Engineer: A tryptophan on a strand stands out at this site on the DUF2188 domain-containing protein from Devosia. Our binder is a nanobody, numbered sequentially rather than by an antibody scheme.

The target sequence: MKTCWFIVIESMGSWWVDCEGKAYGPFEDRDEAQSQARRIAMTYGDGGRRSEVFAPTDQGSHRLIWKGPLPTTSEP

The starting nanobody: QVKLEESGGGLVQAGGSLRLSCAASGRPFSRLNLGWFRQTPGKERELVAAISSDLGDTHYADSVKGRFTISRDNAKSTVYLQMNSLKPEDTAVYYCAARDEEEDLIYWGPGTQVTVSS

What surrounds that tryptophan?

Analyst: Target Trp5 lies with Ile7 and Phe54, against binder Phe37, Arg99 and Ile106. The binder's CDR3 loop also pairs backbones with the target strand at His62 and Leu64. All structures and binding effects here come from calculation, not experiment.

Engineer: Take the binder mutant Ser53→Ala + Asp104→Gly + Leu105→Arg + Ile106→Leu. Ser53 has no steady contact. The others meet target Leu64, Arg63 and His62 respectively, with Ile106 also against Trp5 and Phe54. Is predicted binding up, down or flat?

Analyst: Far down, with no reliable pose. Glycine may loosen the paired strand and arginine may repel target Arg63, but no swap is isolated.

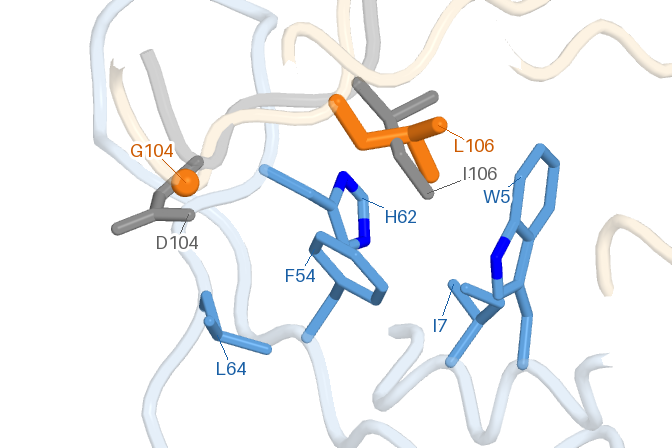
Ile106→Leu and Asp104→Gly near target Trp5, His62 and Leu64, with old side chains gray, new ones orange and target residues blue. Each close-up shows one of several predicted models, with close polar atoms joined by dashes; a bond that most other predictions lack is treated as absent in the text.

Engineer: Suppose we use Asp54→Ser + Arg99→Leu + Leu105→Phe + Ile106→Leu. Asp54 grazes target Met1, and Arg99 lies on Trp5 and Phe54 while salt-bridging Glu52. Positions 105 and 106 start as before. An upgrade?

Analyst: No, a predicted downgrade, again without a dependable pose. Losing the salt bridge could contribute, though any of these swaps might be responsible.

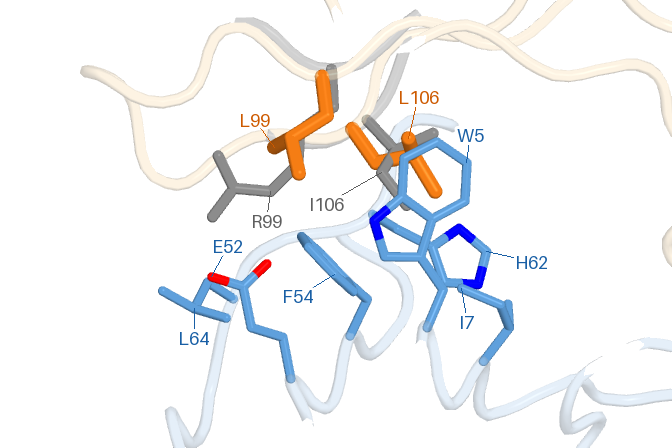
Ile106→Leu and Arg99→Leu beside target Trp5, Glu52 and Phe54.

Engineer: Leu105 rests against target Arg63. Say whether Leu105→Thr alone raises binding.

Analyst: It doesn't; predicted binding is flat. Threonine only brushes target Phe54, Ser61, His62 and Arg63, so leucine's packing seems dispensable.

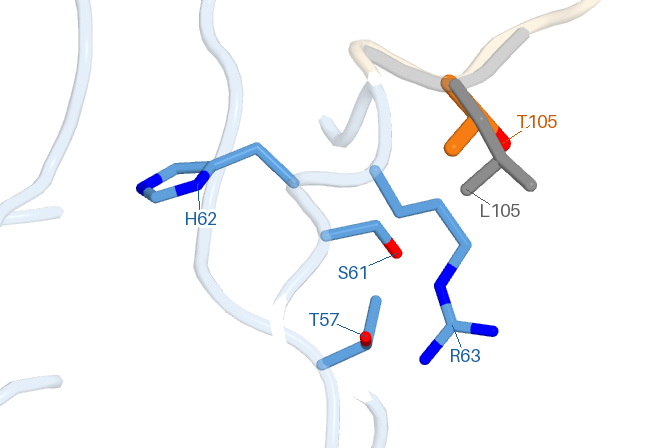
Leu105→Thr near target Ser61, His62 and Arg63.

Engineer: Would Ile106→Arg hurt? Isoleucine sits on target Trp5 and Phe54 and hydrogen-bonds to His62 through the backbone.

Analyst: Yes, it's predicted to hurt badly, leaving no credible pose. A long, charged side chain probably fits poorly into that aromatic patch.

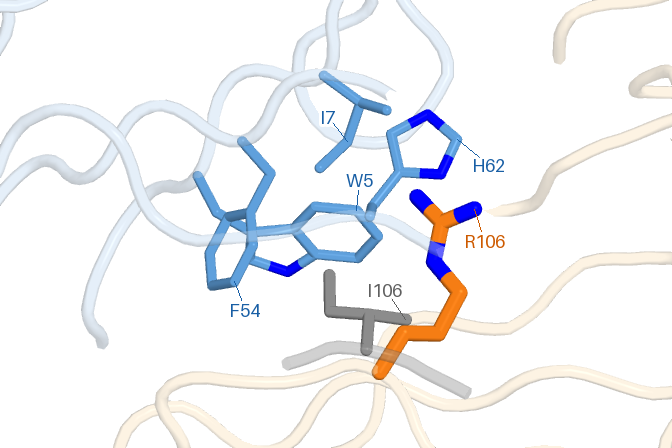
Ile106→Arg among target Trp5, Ile7, Phe54 and His62.

Engineer: In CDR1, Asn33 just grazes target Trp5. Up, down or flat for Asn33→Asp?

Analyst: Up in the prediction, making this the running best. Aspartate settles against Trp5. The closer fit may help, though the contacts don't explain why a negative charge produces it.

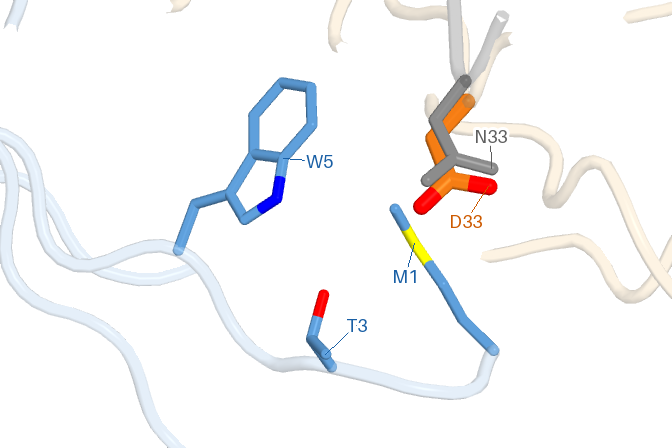
Asn33→Asp near target Met1, Thr3 and Trp5.

Engineer: Suppose we add Leu105→Gly + Ile106→Trp, replacing the residues on target Arg63 and the Trp5 patch. Is that an upgrade?

Analyst: No, a large predicted downgrade, and the pose becomes uncertain. Tryptophan may be too bulky, or glycine too flexible for strand pairing.

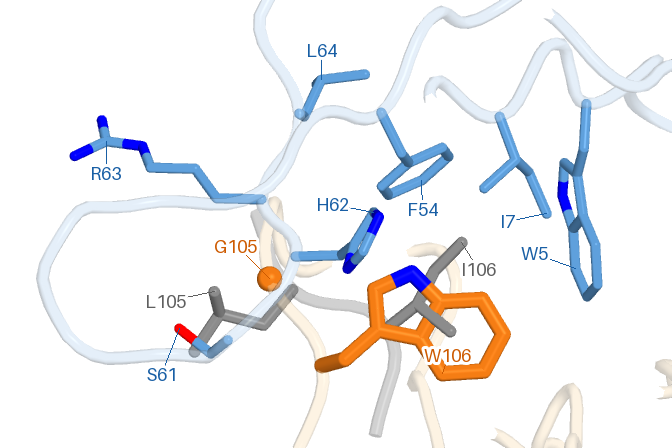
Ile106→Trp and Leu105→Gly near target Trp5, Phe54 and Arg63.

Engineer: Asp104 lies against target Leu64 and shares a backbone hydrogen bond with it. Say whether Asp104→Tyr raises binding.

Analyst: It doesn't; it lowers predicted binding. Tyrosine keeps both interactions, so the contacts leave the loss unexplained.

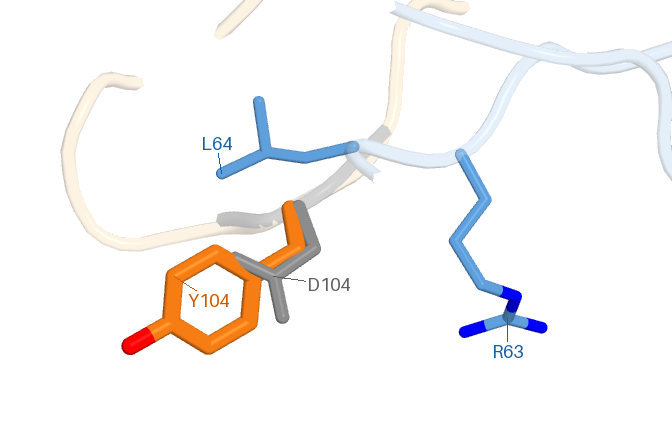
Asp104→Tyr beside target Arg63 and Leu64.

Engineer: Leu55 in CDR2 makes no lasting target contact. Would Leu55→Asp hurt?

Analyst: No, the model expects no real effect. Aspartate also stays clear of the target, which probably explains the tolerance.

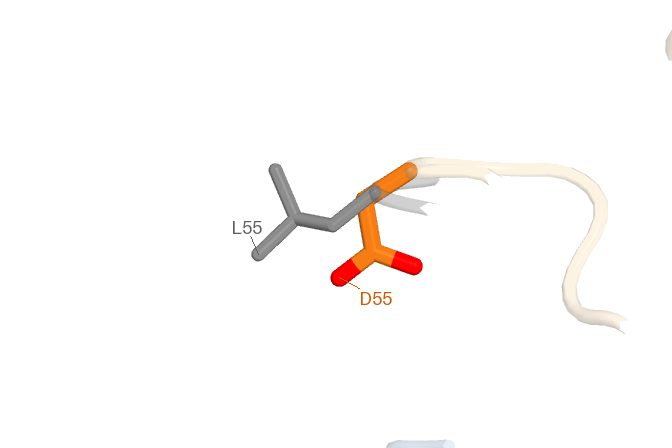
Leu55→Asp, with no target residue close enough to draw.

Engineer: In the running best, Asp54 leans on target Lys2. Up, down or flat for Asp54→Tyr?

Analyst: Flat, as modelled. Tyrosine leans on Lys2 too, suggesting that this contact needs no negative charge.

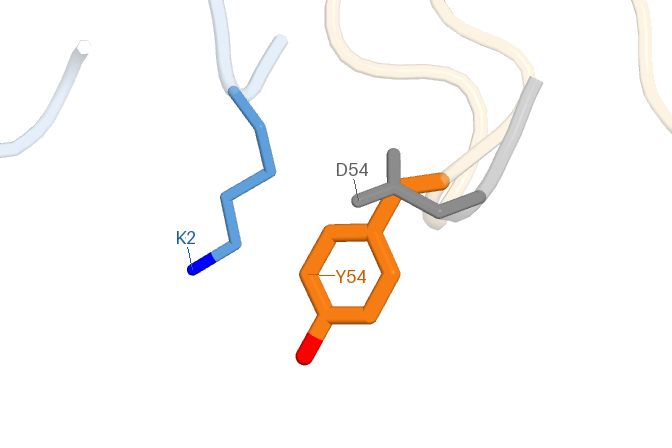
Asp54→Tyr beside target Lys2.

Engineer: Suppose we combine Leu55→Asp + Arg99→Leu + Glu101→Tyr + Ile106→Leu. Leu55 is free, Arg99 and Glu101 form salt bridges with target Glu52 and Lys2 respectively, and Arg99 and Ile106 cover Trp5 and Phe54. An upgrade?

Analyst: No, more of a predicted wash. Both leucines cover the aromatic pair, and Leu106 adds packing against His62. Tyr101 contacts and hydrogen-bonds to Glu52, while Asp55 skims Lys2. These gains may offset the lost salt bridges.

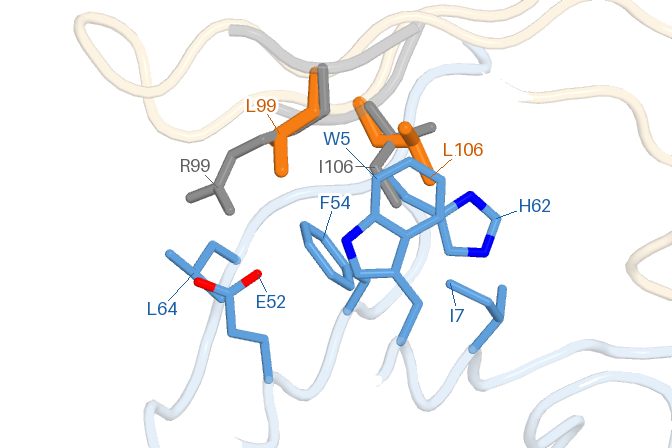
Ile106→Leu and Arg99→Leu near target Trp5, Glu52, Phe54 and His62.

Engineer: Say whether Ser52→Gly + Ile106→Leu raises binding. Ser52 sits against target Met1, and Ile106 still occupies the aromatic patch.

Analyst: It does in the prediction, and becomes the running best. Leu106 keeps isoleucine's contacts and adds packing on His62. Gly52 hardly reaches Met1, but binder Asp33 now contacts it and Asp57 pairs with its backbone. Binder Glu46 also meets target Gly21. The fit may have shifted favorably, though neither swap can take sole credit.

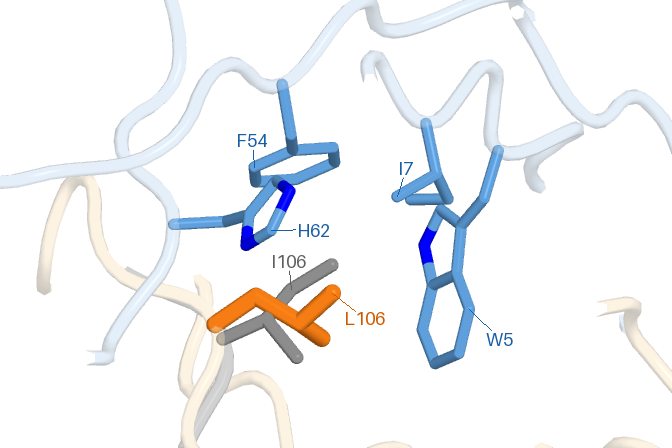
Ile106→Leu among target Trp5, Ile7, Phe54 and His62.

Engineer: Would Leu34→Met + Ile51→Trp + Thr58→Tyr + Arg99→His hurt? Leu34 grazes target Trp5, and Ile51 and Thr58 graze Met1. Arg99 keeps its aromatic contacts and Glu52 bridge, but sits near positive Lys67.

Analyst: Yes, it's predicted to hurt. Met34 still grazes Trp5, while Trp51 and Tyr58 lose Met1. His99 keeps the aromatic contacts without the bridge. Binder Asp33 and Glu46 lose their recent gains, Asp104's packing moves from Leu64 to Arg63, and Asp57 meets Lys2. The cost may come from this wider rearrangement.

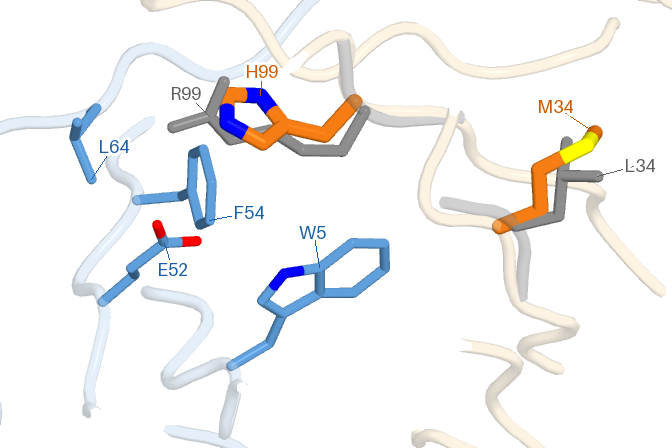
Arg99→His and Leu34→Met near target Trp5, Glu52 and Phe54.

Engineer: Glu101 now sits near target Glu52, a like charge, and Asp104 pairs with Leu64. Up, down or flat for Glu101→Asp + Asp104→His?

Analyst: Down, by prediction. Asp101 leaves the repulsion in place and His104 keeps the Leu64 interactions, so the contacts offer no clear cause. Both rings tried at 104 appear in poorer mutants, although only tyrosine is isolated.

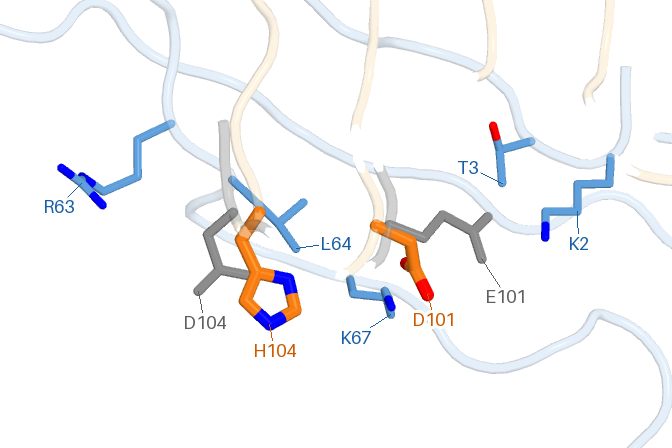
Glu101→Asp and Asp104→His near target Lys2, Arg63, Leu64 and Lys67.

Engineer: Suppose we make Leu55→Asp + Arg99→Leu + Glu101→Arg + Leu105→Thr. Leu55 is free and Leu105 rests on target Arg63. Arg99 covers the aromatic pair and bridges Glu52 near Lys67, while Glu101 faces Glu52. An upgrade?

Analyst: Yes, a predicted upgrade and the new running best. Arg101 takes over the Glu52 salt bridge, and Leu99 covers Trp5 and Phe54 without putting a charge near Lys67. Thr105 hydrogen-bonds to Arg63, Asp55 stays free, and Leu106 loses its Phe54 contact. Relieving both repulsions plausibly helps, but the result belongs to the whole set.

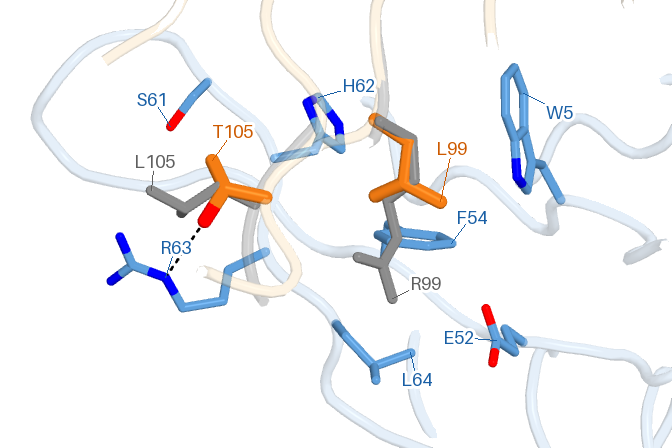
Arg99→Leu and Leu105→Thr near target Trp5, Glu52, Phe54 and Arg63.

Engineer: Say whether Asp57→Gln + Tyr107→Gly raises binding. Asp57 now only skims target Lys2, and Tyr107 lies against Ser61.

Analyst: It doesn't; predicted binding falls. Gln57 gains packing and hydrogen bonds at Met1, but Gly107 scarcely reaches Ser61. Losing the ring, or loosening the strand, may outweigh those gains.

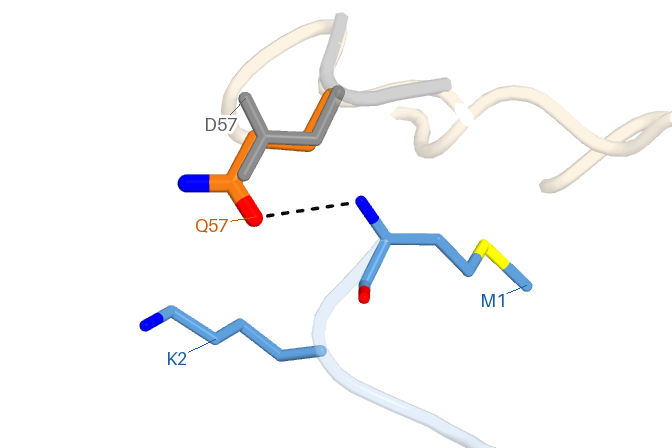
Asp57→Gln beside target Met1 and Lys2.

Engineer: Thr58 has no steady contact in the running best. Would Thr58→Ser hurt?

Analyst: No, no real effect is predicted. Serine only brushes target Met1, probably too lightly to matter, so threonine stays.

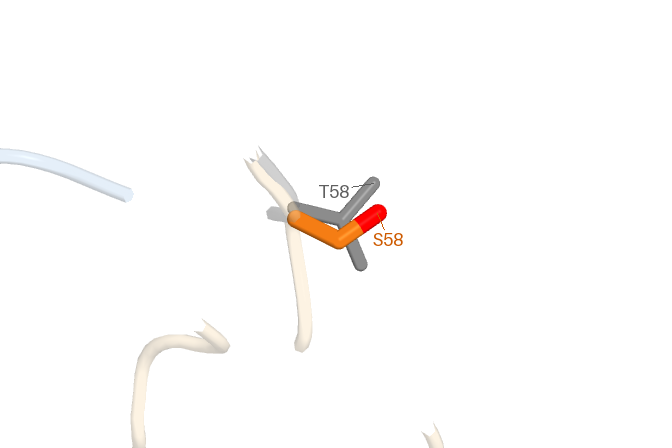
Thr58→Ser, with no target residue near enough to draw.

Engineer: Which design comes out best overall?

Analyst: The one carrying Asn33→Asp + Ser52→Gly + Leu55→Asp + Arg99→Leu + Glu101→Arg + Leu105→Thr + Ile106→Leu. It is predicted to bind far better than the start, with a confidently modelled interface.

Its sequence: QVKLEESGGGLVQAGGSLRLSCAASGRPFSRLDLGWFRQTPGKERELVAAIGSDDGDTHYADSVKGRFTISRDNAKSTVYLQMNSLKPEDTAVYYCAALDREEDTLYWGPGTQVTVSS

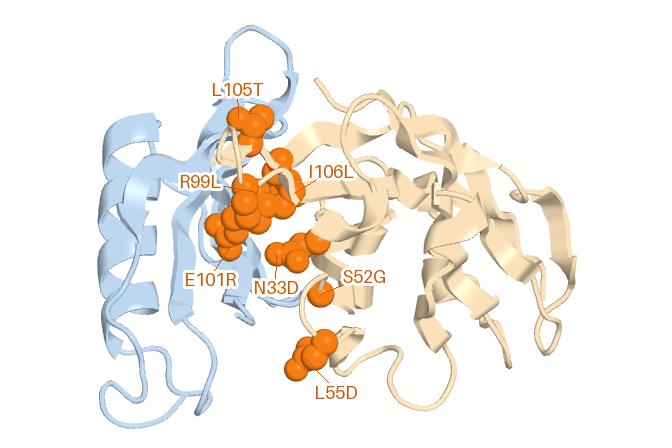
The final complex, with the target pale blue, the binder pale orange and side chains that differ from the start as orange spheres.

Engineer: So what does this target want from a binder?

Analyst: The predictions favor surrounding target Trp5 with binder Phe37, medium-sized nonpolar side chains at 99 and 106, and Asp33. They favor a positive residue facing target Glu52, here Arg101. Binder 104 and 106 pair backbones with target Leu64 and His62, supported by Asp104's side chain, Thr105 at Arg63, and Tyr107 and Trp108 at Ser61.

The framework contributes too, though it goes unvaried: binder Lys43 and Leu47 hydrogen-bond to target Ser11 and Asp18, and Glu44 lies against Trp16 and Ala23. In CDR2, His59 bonds to target Glu20, while positions 54, 55 and 58 tolerate some change.

The predictions argue against arginine at 106 and tyrosine at 104. Less certainly, since the evidence comes from combined swaps, they disfavor tryptophan at 106, glycine at 104, 105 or 107, and like charges near target Glu52 or Lys67.